The target is the DNA polymerase beta domain protein region from Chrysiogenaceae.

Target sequence: MLHEALKQTNLTAEETRALEKALKQVKTKFAKVVTNAVIYGSTIKQSEPVKRKDLNVLVIMNQKDNDVARSLEEVLEQVDKKIKLDLKILSLEEYVAEAHLESSFYRKVTQEGVEIYKNDELLEPVSS

Starting minibinder: MSEERKRTAKLLRRMLRFFRRVSKRNPNEESFARSQVRILKHYLSRKGPEYAKIFEEVLEEERR

Co-folded model of the target and the binder:
Amino acid sequence: MLHEALKQTNLTAEETRALEKALKQVKTKFAKVVTNAVIYGSTIKQSEPVKRKDLNVLVIMNQKDNDVARSLEEVLEQVDKKIKLDLKILSLEEYVAEAHLESSFYRKVTQEGVEIYKNDELLEPVSS
Amino acid sequence: MSEERKRTAKLLRRMLRFFRRVSKRNPNEESFARSQVRILKHYLSRKGPEYAKIFEEVLEEERR
Repeated sequence: MLHEALKQTNLTAEETRALEKALKQVKTKFAKVVTNAVIYGSTIKQSEPVKRKDLNVLVIMNQKDNDVARSLEEVLEQVDKKIKLDLKILSLEEYVAEAHLESSFYRKVTQEGVEIYKNDELLEPVSS
Repeated sequence: MSEERKRTAKLLRRMLRFFRRVSKRNPNEESFARSQVRILKHYLSRKGPEYAKIFEEVLEEERR
């Protein structure tokens, strides 16, 4: 999933490895929390290699929980010493609010974004 | 509930029309657009069965 998604991008091997480490943490520590993750930014789909300061990552949480969001941010920002992940952590409710407003953030994500993680088990309720 | 139902339906129509627009423009983005609609479906399902029903009703309307 991750490598297939990244074929559309100009991410370096180091950037790819940092995302792999981040997703490993998500799958092991936040499997019941994170529904989706999206990288975005105007440079990630350019044909030429780009030197970028950080990598923008949207992380969507299944439920609003500020303590969990803080923990998630702390864990994911420390996955790699060279590659900085600039995290935007939103609950489902917060992300849908951005969509409703058609905010500049939402437009950037939908126009430039590449989905790197989707949790099929959270997205389909077990007991419904 | 009537006003919230209308607001929810309006958002959903807008997102479905966005999905159609992106799909026609770039087939590689079709999977991403589907995932965005799935996020909204999941959100509505979690709010309750009445909101899940709104999703299905709007989806049916937009298929025509």

All structures and effects described here are computed predictions, and none has been confirmed by experiment.

## Candidate 1: Gln36

Histidine in place of the binder's Gln36 leaves predicted affinity about the same, so the starting design remains the baseline. On helix 2, the glutamine lies against the target's Tyr95 and hydrogen-bonds to it. Histidine does both and also reaches target Thr110, but the binder's Phe32 loses its own contact with that threonine. It looks like an even trade.

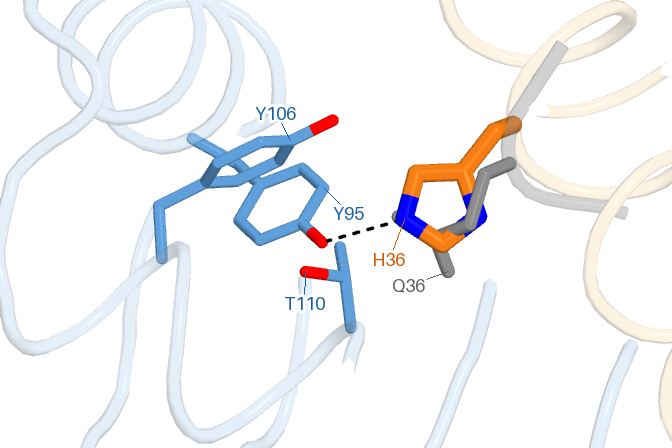
Histidine (orange) in place of Gln36 (gray), with target residues Tyr95, Tyr106 and Thr110 in blue. Dashes in these pictures mark polar contacts in a single prediction; only those that persist from model to model count as bonds in the text.

## Candidate 2: Leu44

With tyrosine in place of Leu44, the binder is predicted to bind more tightly, and this becomes the baseline. The leucine, farther along helix 2, has no consistent partner on the target. Tyrosine is longer and ends in a hydroxyl group, and it forms a hydrogen bond with the target's His100. That new link plausibly outweighs the hydrogen bonds lost elsewhere by binder residues Arg14 and His42.

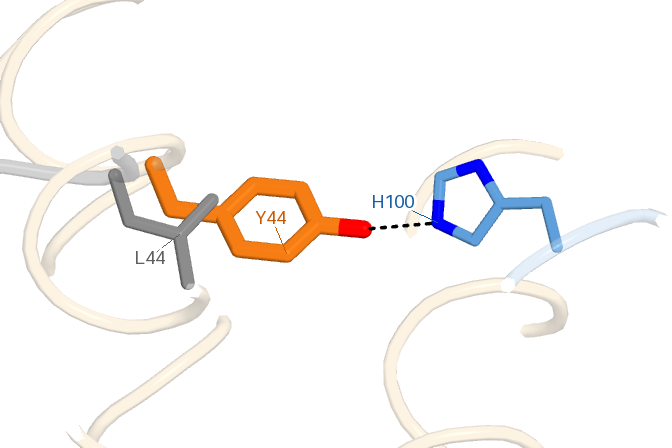
Tyrosine in place of Leu44, beside the target's His100.

## Candidate 3: Arg38

Tyrosine in place of Arg38 is expected to reduce affinity, so the arginine stays. From helix 2 it forms a salt bridge with the target's Asp120, whereas the uncharged tyrosine finds no lasting contact. Losing the charge pair is a likely cost in this baseline, even though helix 1 picks up contacts with target His100 and Tyr106.

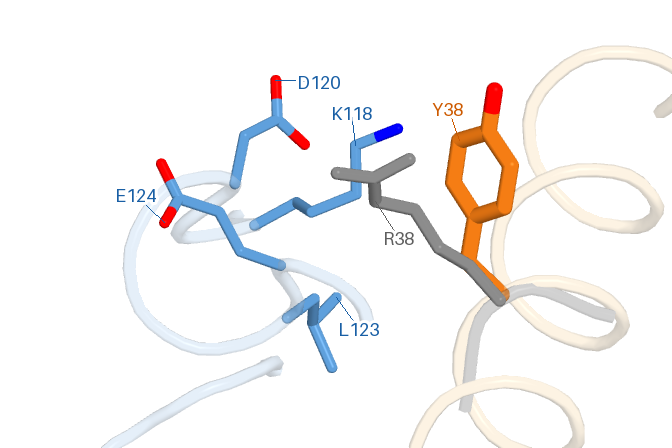
Tyrosine in place of Arg38, with target Lys118, Asp120, Leu123 and Glu124.

## Candidate 4: Phe18

Predicted affinity hardly moves with tyrosine in place of Phe18, and the mutation is not kept. This helix 1 ring only grazes the target's Thr110. Adding a hydroxyl lets it brush target Gln111 too, without creating a firm interaction.

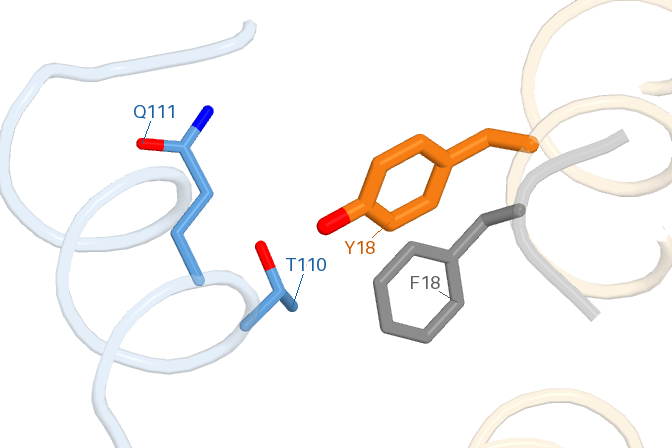
Tyrosine in place of Phe18, near target Thr110 and Gln111.

## Candidate 5: Arg46

Glutamine in place of Arg46 is predicted to bind about as well as the baseline, which stands. The arginine, on helix 2, hydrogen-bonds to the backbone of target Asn62 and pairs with the charge of target Glu93. Glutamine gives up the salt bridge but still hydrogen-bonds to Asn62, suggesting that a neutral polar group can serve here.

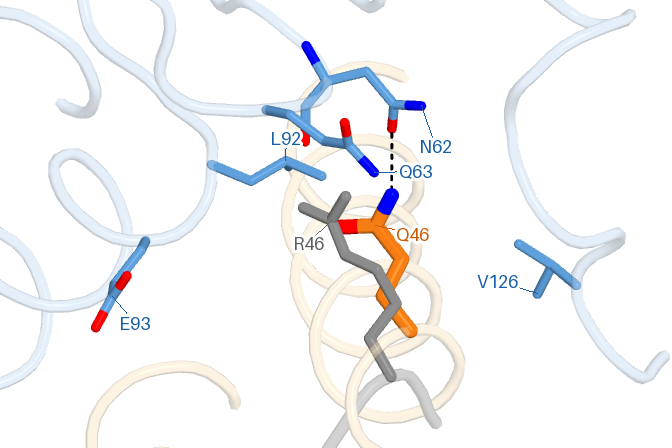
Glutamine in place of Arg46, with target residues including Asn62, Leu92 and Glu93.

## Candidate 6: Phe18

Serine in place of Phe18 makes no clear difference to modelled affinity, and phenylalanine is retained. The small side chain loses the ring's glancing contact with target Thr110. In this baseline, position 18 apparently contributes too little for the ring to be missed.

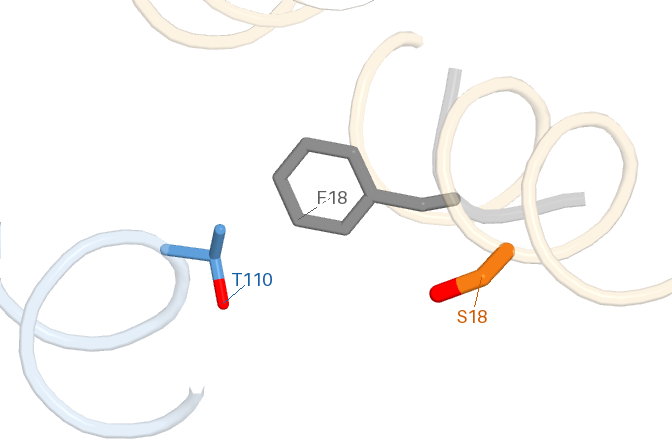
Serine in place of Phe18, with the target's Thr110.

## Candidate 7: His42

Alanine in place of His42 is expected to enhance affinity and is carried forward. The histidine, on helix 2, rests against the target's Leu92 and Leu123 and hydrogen-bonds to the target backbone at Leu122 and Glu124. Alanine keeps only the Leu123 contact.

The explanation may lie one helical turn away. The binder's Arg46 lets go of target Glu93, settles against Leu92 and gains hydrogen bonds to Asn62 and the backbone of Leu122. A smaller residue at 42 seems to make room for its neighbor.

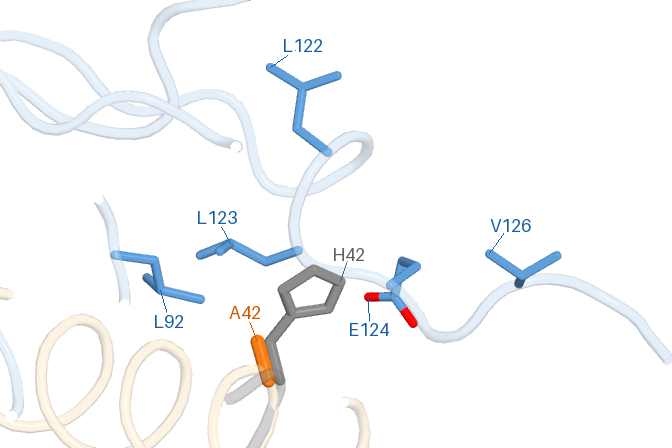
Alanine in place of His42, with target residues including Leu92, Leu122, Leu123 and Glu124.

## Candidate 8: Arg46

A binder with methionine in place of Arg46 is predicted to bind more weakly and is set aside. Methionine preserves the contact with target Leu92, but the hydrogen bonds to target Asn62 and Leu122 disappear. Since glutamine is tolerated in the earlier baseline, the likely requirement is a side chain that can donate hydrogen bonds, which methionine cannot.

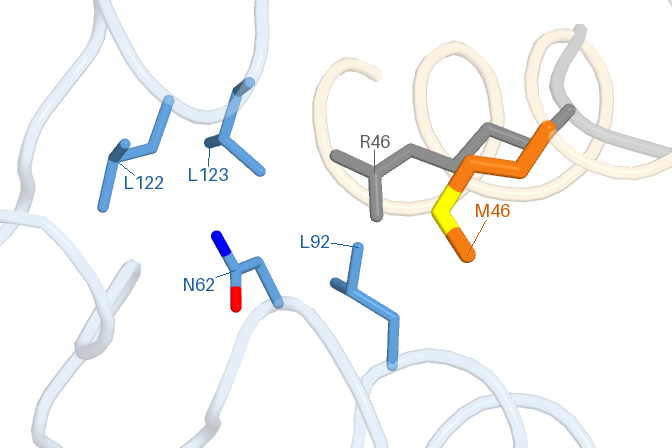
Methionine in place of Arg46, among target Asn62, Leu92, Leu122 and Leu123.

## Candidate 9: Gln36

Tighter binding is predicted for serine in place of Gln36, giving a new baseline. Serine keeps the hydrogen bond to target Tyr95 without pressing against the ring as glutamine does. A few contacts fade elsewhere, but the binder's Phe18 now lies against target Tyr106, Arg107 and Gln111. One reading is that less bulk on helix 2 lets helix 1 engage the target more closely.

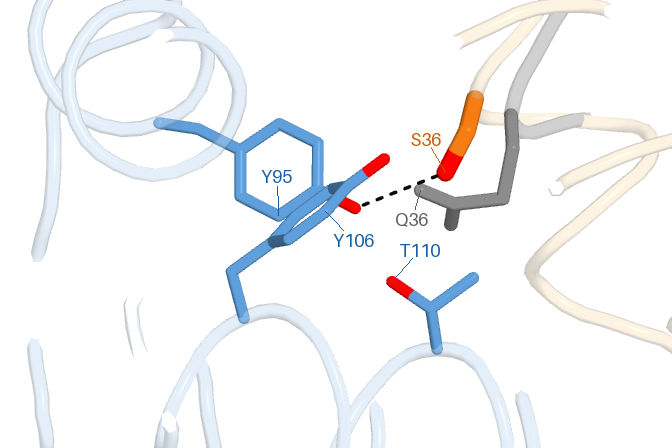
Serine in place of Gln36, with target Tyr95, Tyr106 and Thr110.

## Candidate 10: Ala33

Histidine in place of Ala33 is expected to reduce affinity and is dropped. At this helix 2 position, both side chains merely skim the target's Thr110, so the contacts do not explain the result.

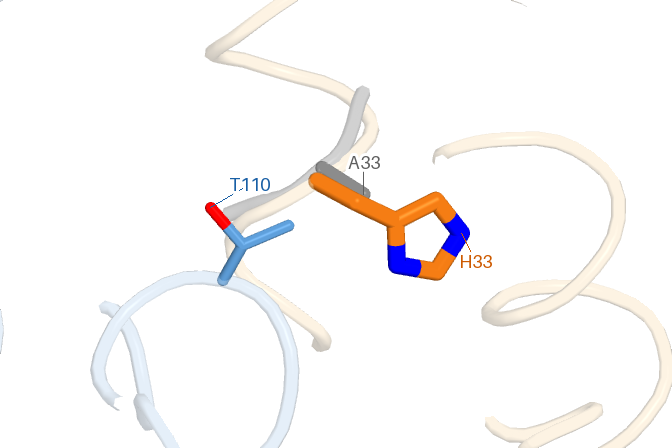
Histidine in place of Ala33, near the target's Thr110.

## Candidate 11: Tyr44

With phenylalanine in place of Tyr44, the design is predicted to bind far more weakly, so tyrosine stays. The mutation removes just a hydroxyl group, and with it the hydrogen bond to target His100. The remaining ring has no stable partner, and the binder's Tyr43 loses touch with His100 as well. Leucine and phenylalanine both fall short here, which points to the hydroxyl as the source of tyrosine's advantage.

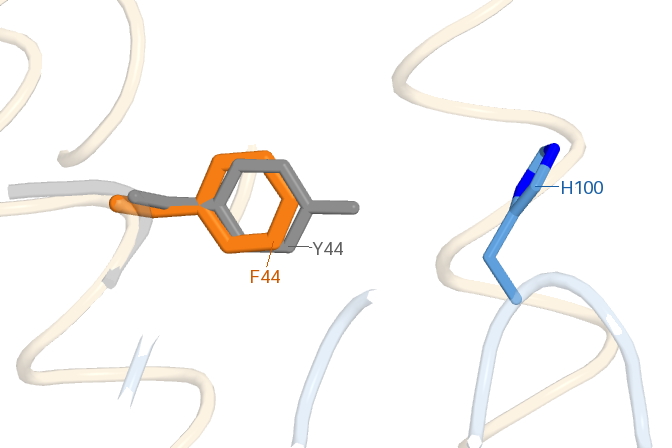
Phenylalanine in place of Tyr44, beside target His100.

## Candidate 12: Leu40

Weaker binding is predicted for phenylalanine in place of Leu40, and the baseline holds. The leucine on helix 2 touches target Val96, while the larger ring also reaches Tyr95 and Ala99. Meanwhile, the binder's Tyr43 loses its contacts with target Leu92 and His100. The extra bulk may gain local packing at its neighbor's expense.

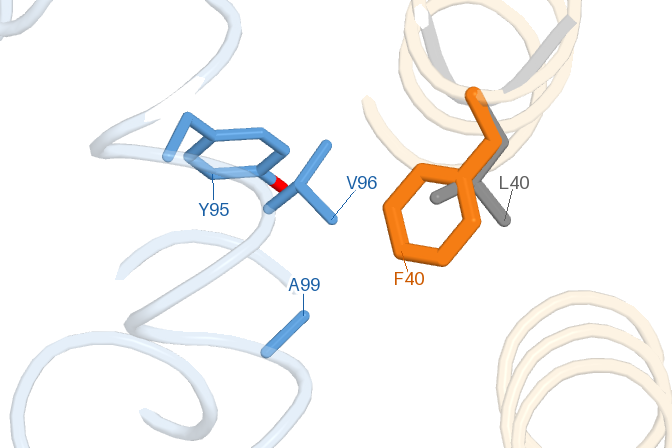
Phenylalanine in place of Leu40, with target Tyr95, Val96 and Ala99.

## Candidate 13: Phe18

Isoleucine in place of Phe18 is expected to reduce affinity sharply and is not adopted. The phenylalanine now spans the target's Tyr106, Arg107, Thr110 and Gln111, and the shorter, branched isoleucine reaches only Tyr106. Binder Tyr43 also slips off target His100. Compare candidate 6, where even serine is tolerated: the ring seems to matter only once it is fully engaged, as it is after the arrival of Ser36.

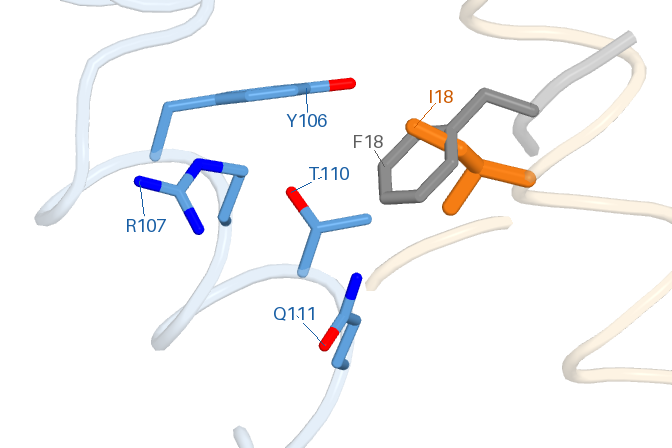
Isoleucine in place of Phe18, with target Tyr106, Arg107, Thr110 and Gln111.

## Candidate 14: Arg38

In the current baseline, tyrosine in place of Arg38 leaves predicted affinity essentially unchanged, and arginine is retained. As in candidate 3, the salt bridge to target Asp120 is lost, and this time tyrosine faintly touches target Leu123. The interface may now depend less on that charge pair, though the contacts do not settle why.

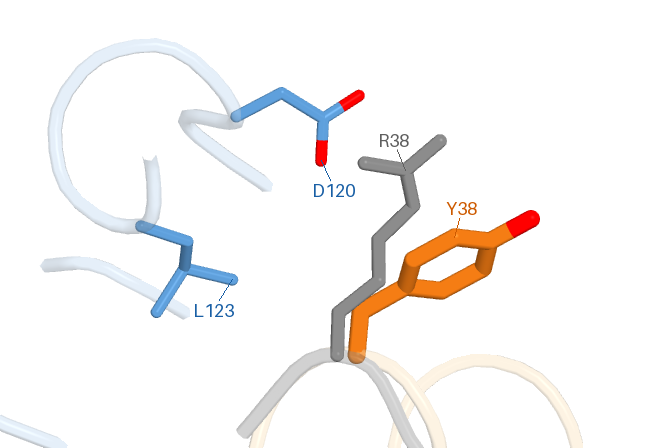
Tyrosine in place of Arg38, near target Asp120 and Leu123.

## Candidate 15: Phe32

The design with tyrosine in place of Phe32 is predicted to bind much more weakly and is discarded. From helix 2, phenylalanine fits into a largely hydrophobic target pocket that includes Val38, Leu58, Ile60, Tyr95 and Val109. Tyrosine gains a hydrogen bond to Tyr95 but loses several contacts, among them Leu58 and Ile60. Burying a hydroxyl among nonpolar side chains is costly, which probably keeps the ring from seating as deeply.

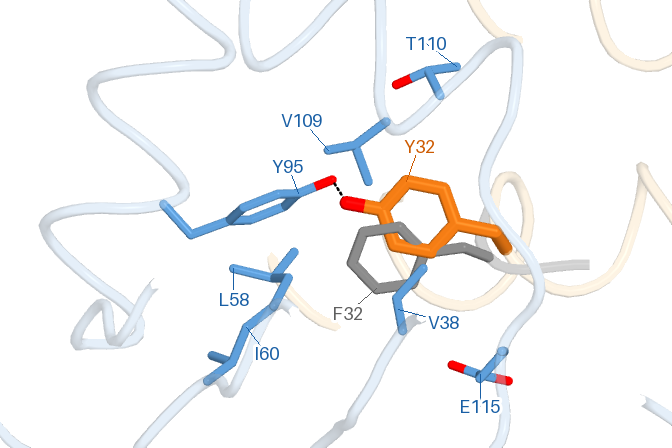
Tyrosine in place of Phe32, with target residues including Val38, Leu58, Ile60, Tyr95 and Val109.

## Candidate 16: Glu29

Serine in place of Glu29 is expected to enhance affinity, and it joins the baseline. The glutamate, early in helix 2, has no regular target partner, whereas serine hydrogen-bonds to the backbone of target Gln111. Next door, the binder's Asn28 gains a hydrogen bond to target Gln8 and a contact with Lys45. A short, neutral side chain appears to help this end of the helix settle onto the target.

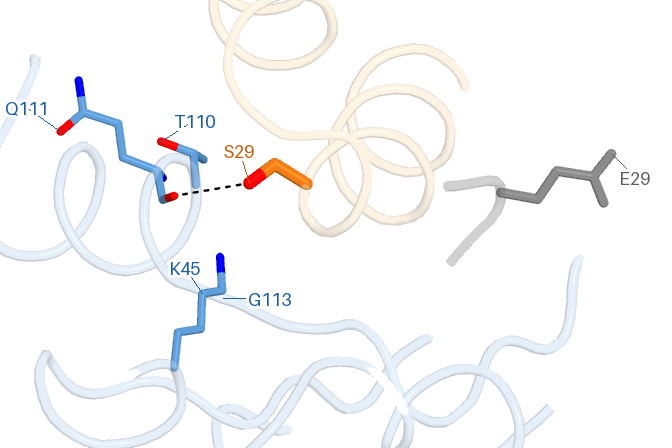
Serine in place of Glu29, with the old binder laid onto the new pose beside target Lys45, Thr110, Gln111 and Gly113.

## Candidate 17: Lys41

No real change in affinity is predicted for arginine in place of Lys41, so lysine remains. The mutation preserves the positive charge, and neither side chain engages the target consistently from this spot on helix 2.

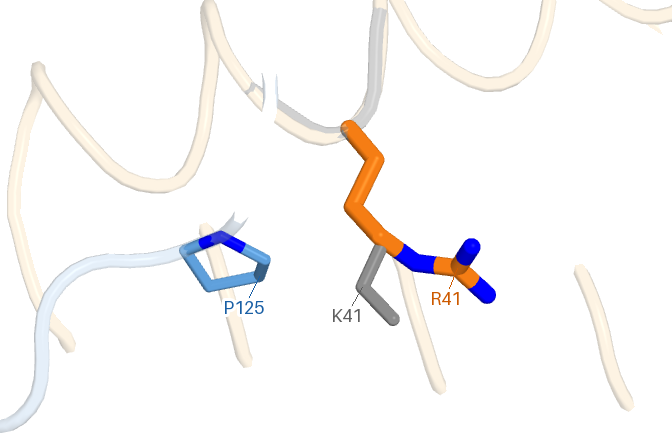
Arginine in place of Lys41, with the target's Pro125.

## Candidate 18: Ser36

Histidine in place of Ser36 is expected to reduce affinity greatly, and serine is kept. Serine simply hydrogen-bonds to target Tyr95, while histidine bonds to and leans on both Tyr95 and Tyr106. Elsewhere, despite some new contacts, binder Ser29 loses its bond to target Gln111, and binder Phe18 and Phe19 part from target Thr110 and Tyr106, respectively.

Histidine matches glutamine in candidate 1, and both trail serine. The likely lesson is that a larger side chain here disturbs the surrounding fit, however well it interacts locally.

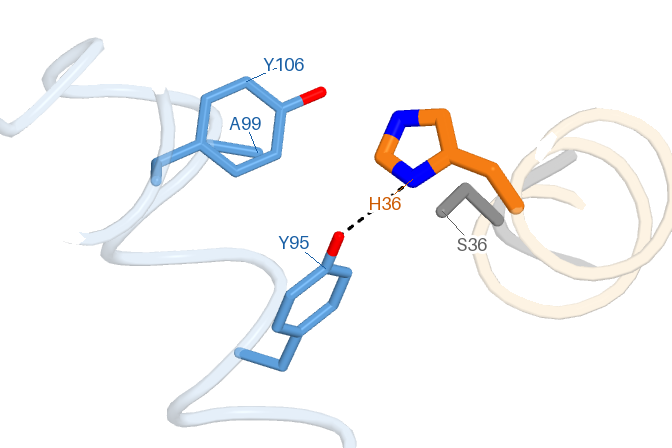
Histidine in place of Ser36, with target Tyr95, Ala99 and Tyr106.

## Candidate 19: Arg7

Modelled affinity holds steady with lysine in place of Arg7, and the baseline is unchanged. This helix 1 arginine touches target His100 in the starting design, but by now neither it nor lysine maintains a contact.

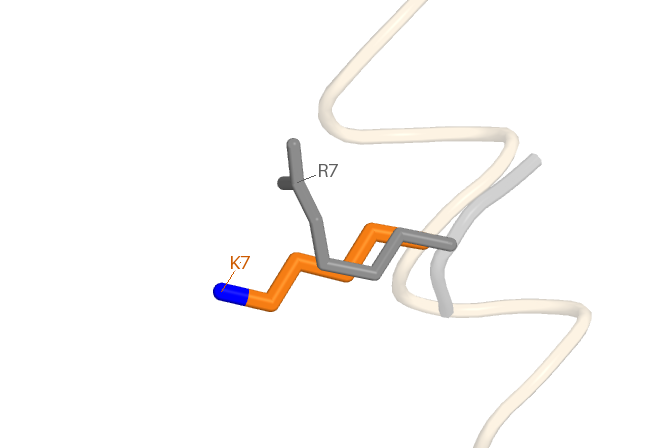
Lysine in place of Arg7, with no target residue close enough to draw.

## The resulting design

The best design overall is candidate 16, which carries serine in place of both Glu29 and Gln36, alanine in place of His42 and tyrosine in place of Leu44. It is predicted to bind far more tightly than the starting design, and its interface is modelled with confidence.

Final sequence: MSEERKRTAKLLRRMLRFFRRVSKRNPNSESFARSSVRILKAYYSRKGPEYAKIFEEVLEEERR

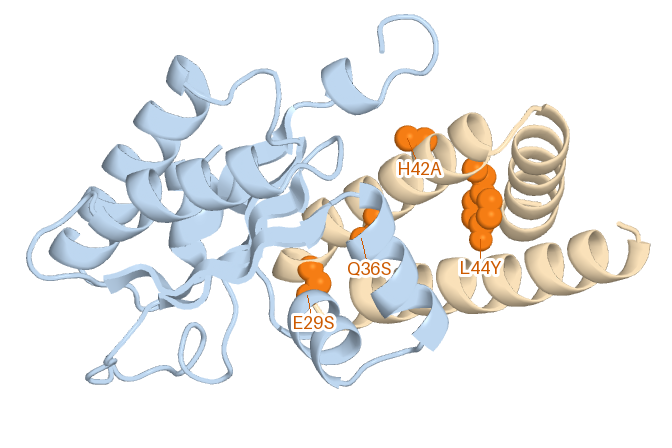
The final complex, with the target in pale blue, the binder in pale orange and the side chains that differ from the start as orange spheres.

## What this target wants

The predictions favor a binder whose helix 2 places Phe32 in the target's hydrophobic pocket, with Ile39, Leu40 and Tyr43 covering the patch around target Leu92, Tyr95 and Val96. On helix 1, they favor the broad ring of Phe18 once it lies against target Tyr106, Thr110 and Gln111. Binder Arg14 adds a salt bridge to target Glu102, though no mutation tests its value.

Around this core, the models prefer well-placed hydrogen bonds: from the binder's Tyr44 to target His100, from Ser29 to the backbone of target Gln111, from Ser36 to target Tyr95, and from a donor such as Arg46 to target Asn62. Small side chains are favored at binder positions 29, 33, 36 and 42. The salt bridge from binder Arg38 appears to matter in one baseline but not in another, and positions 7 and 41 accept either lysine or arginine.

The predictions argue against adding a hydroxyl to the binder's Phe32, removing it from Tyr44, trading an engaged Phe18 for isoleucine, or putting methionine at 46. They also disfavor extra bulk at 36 or 40, where a side chain can gain contacts of its own while its neighbors lose theirs.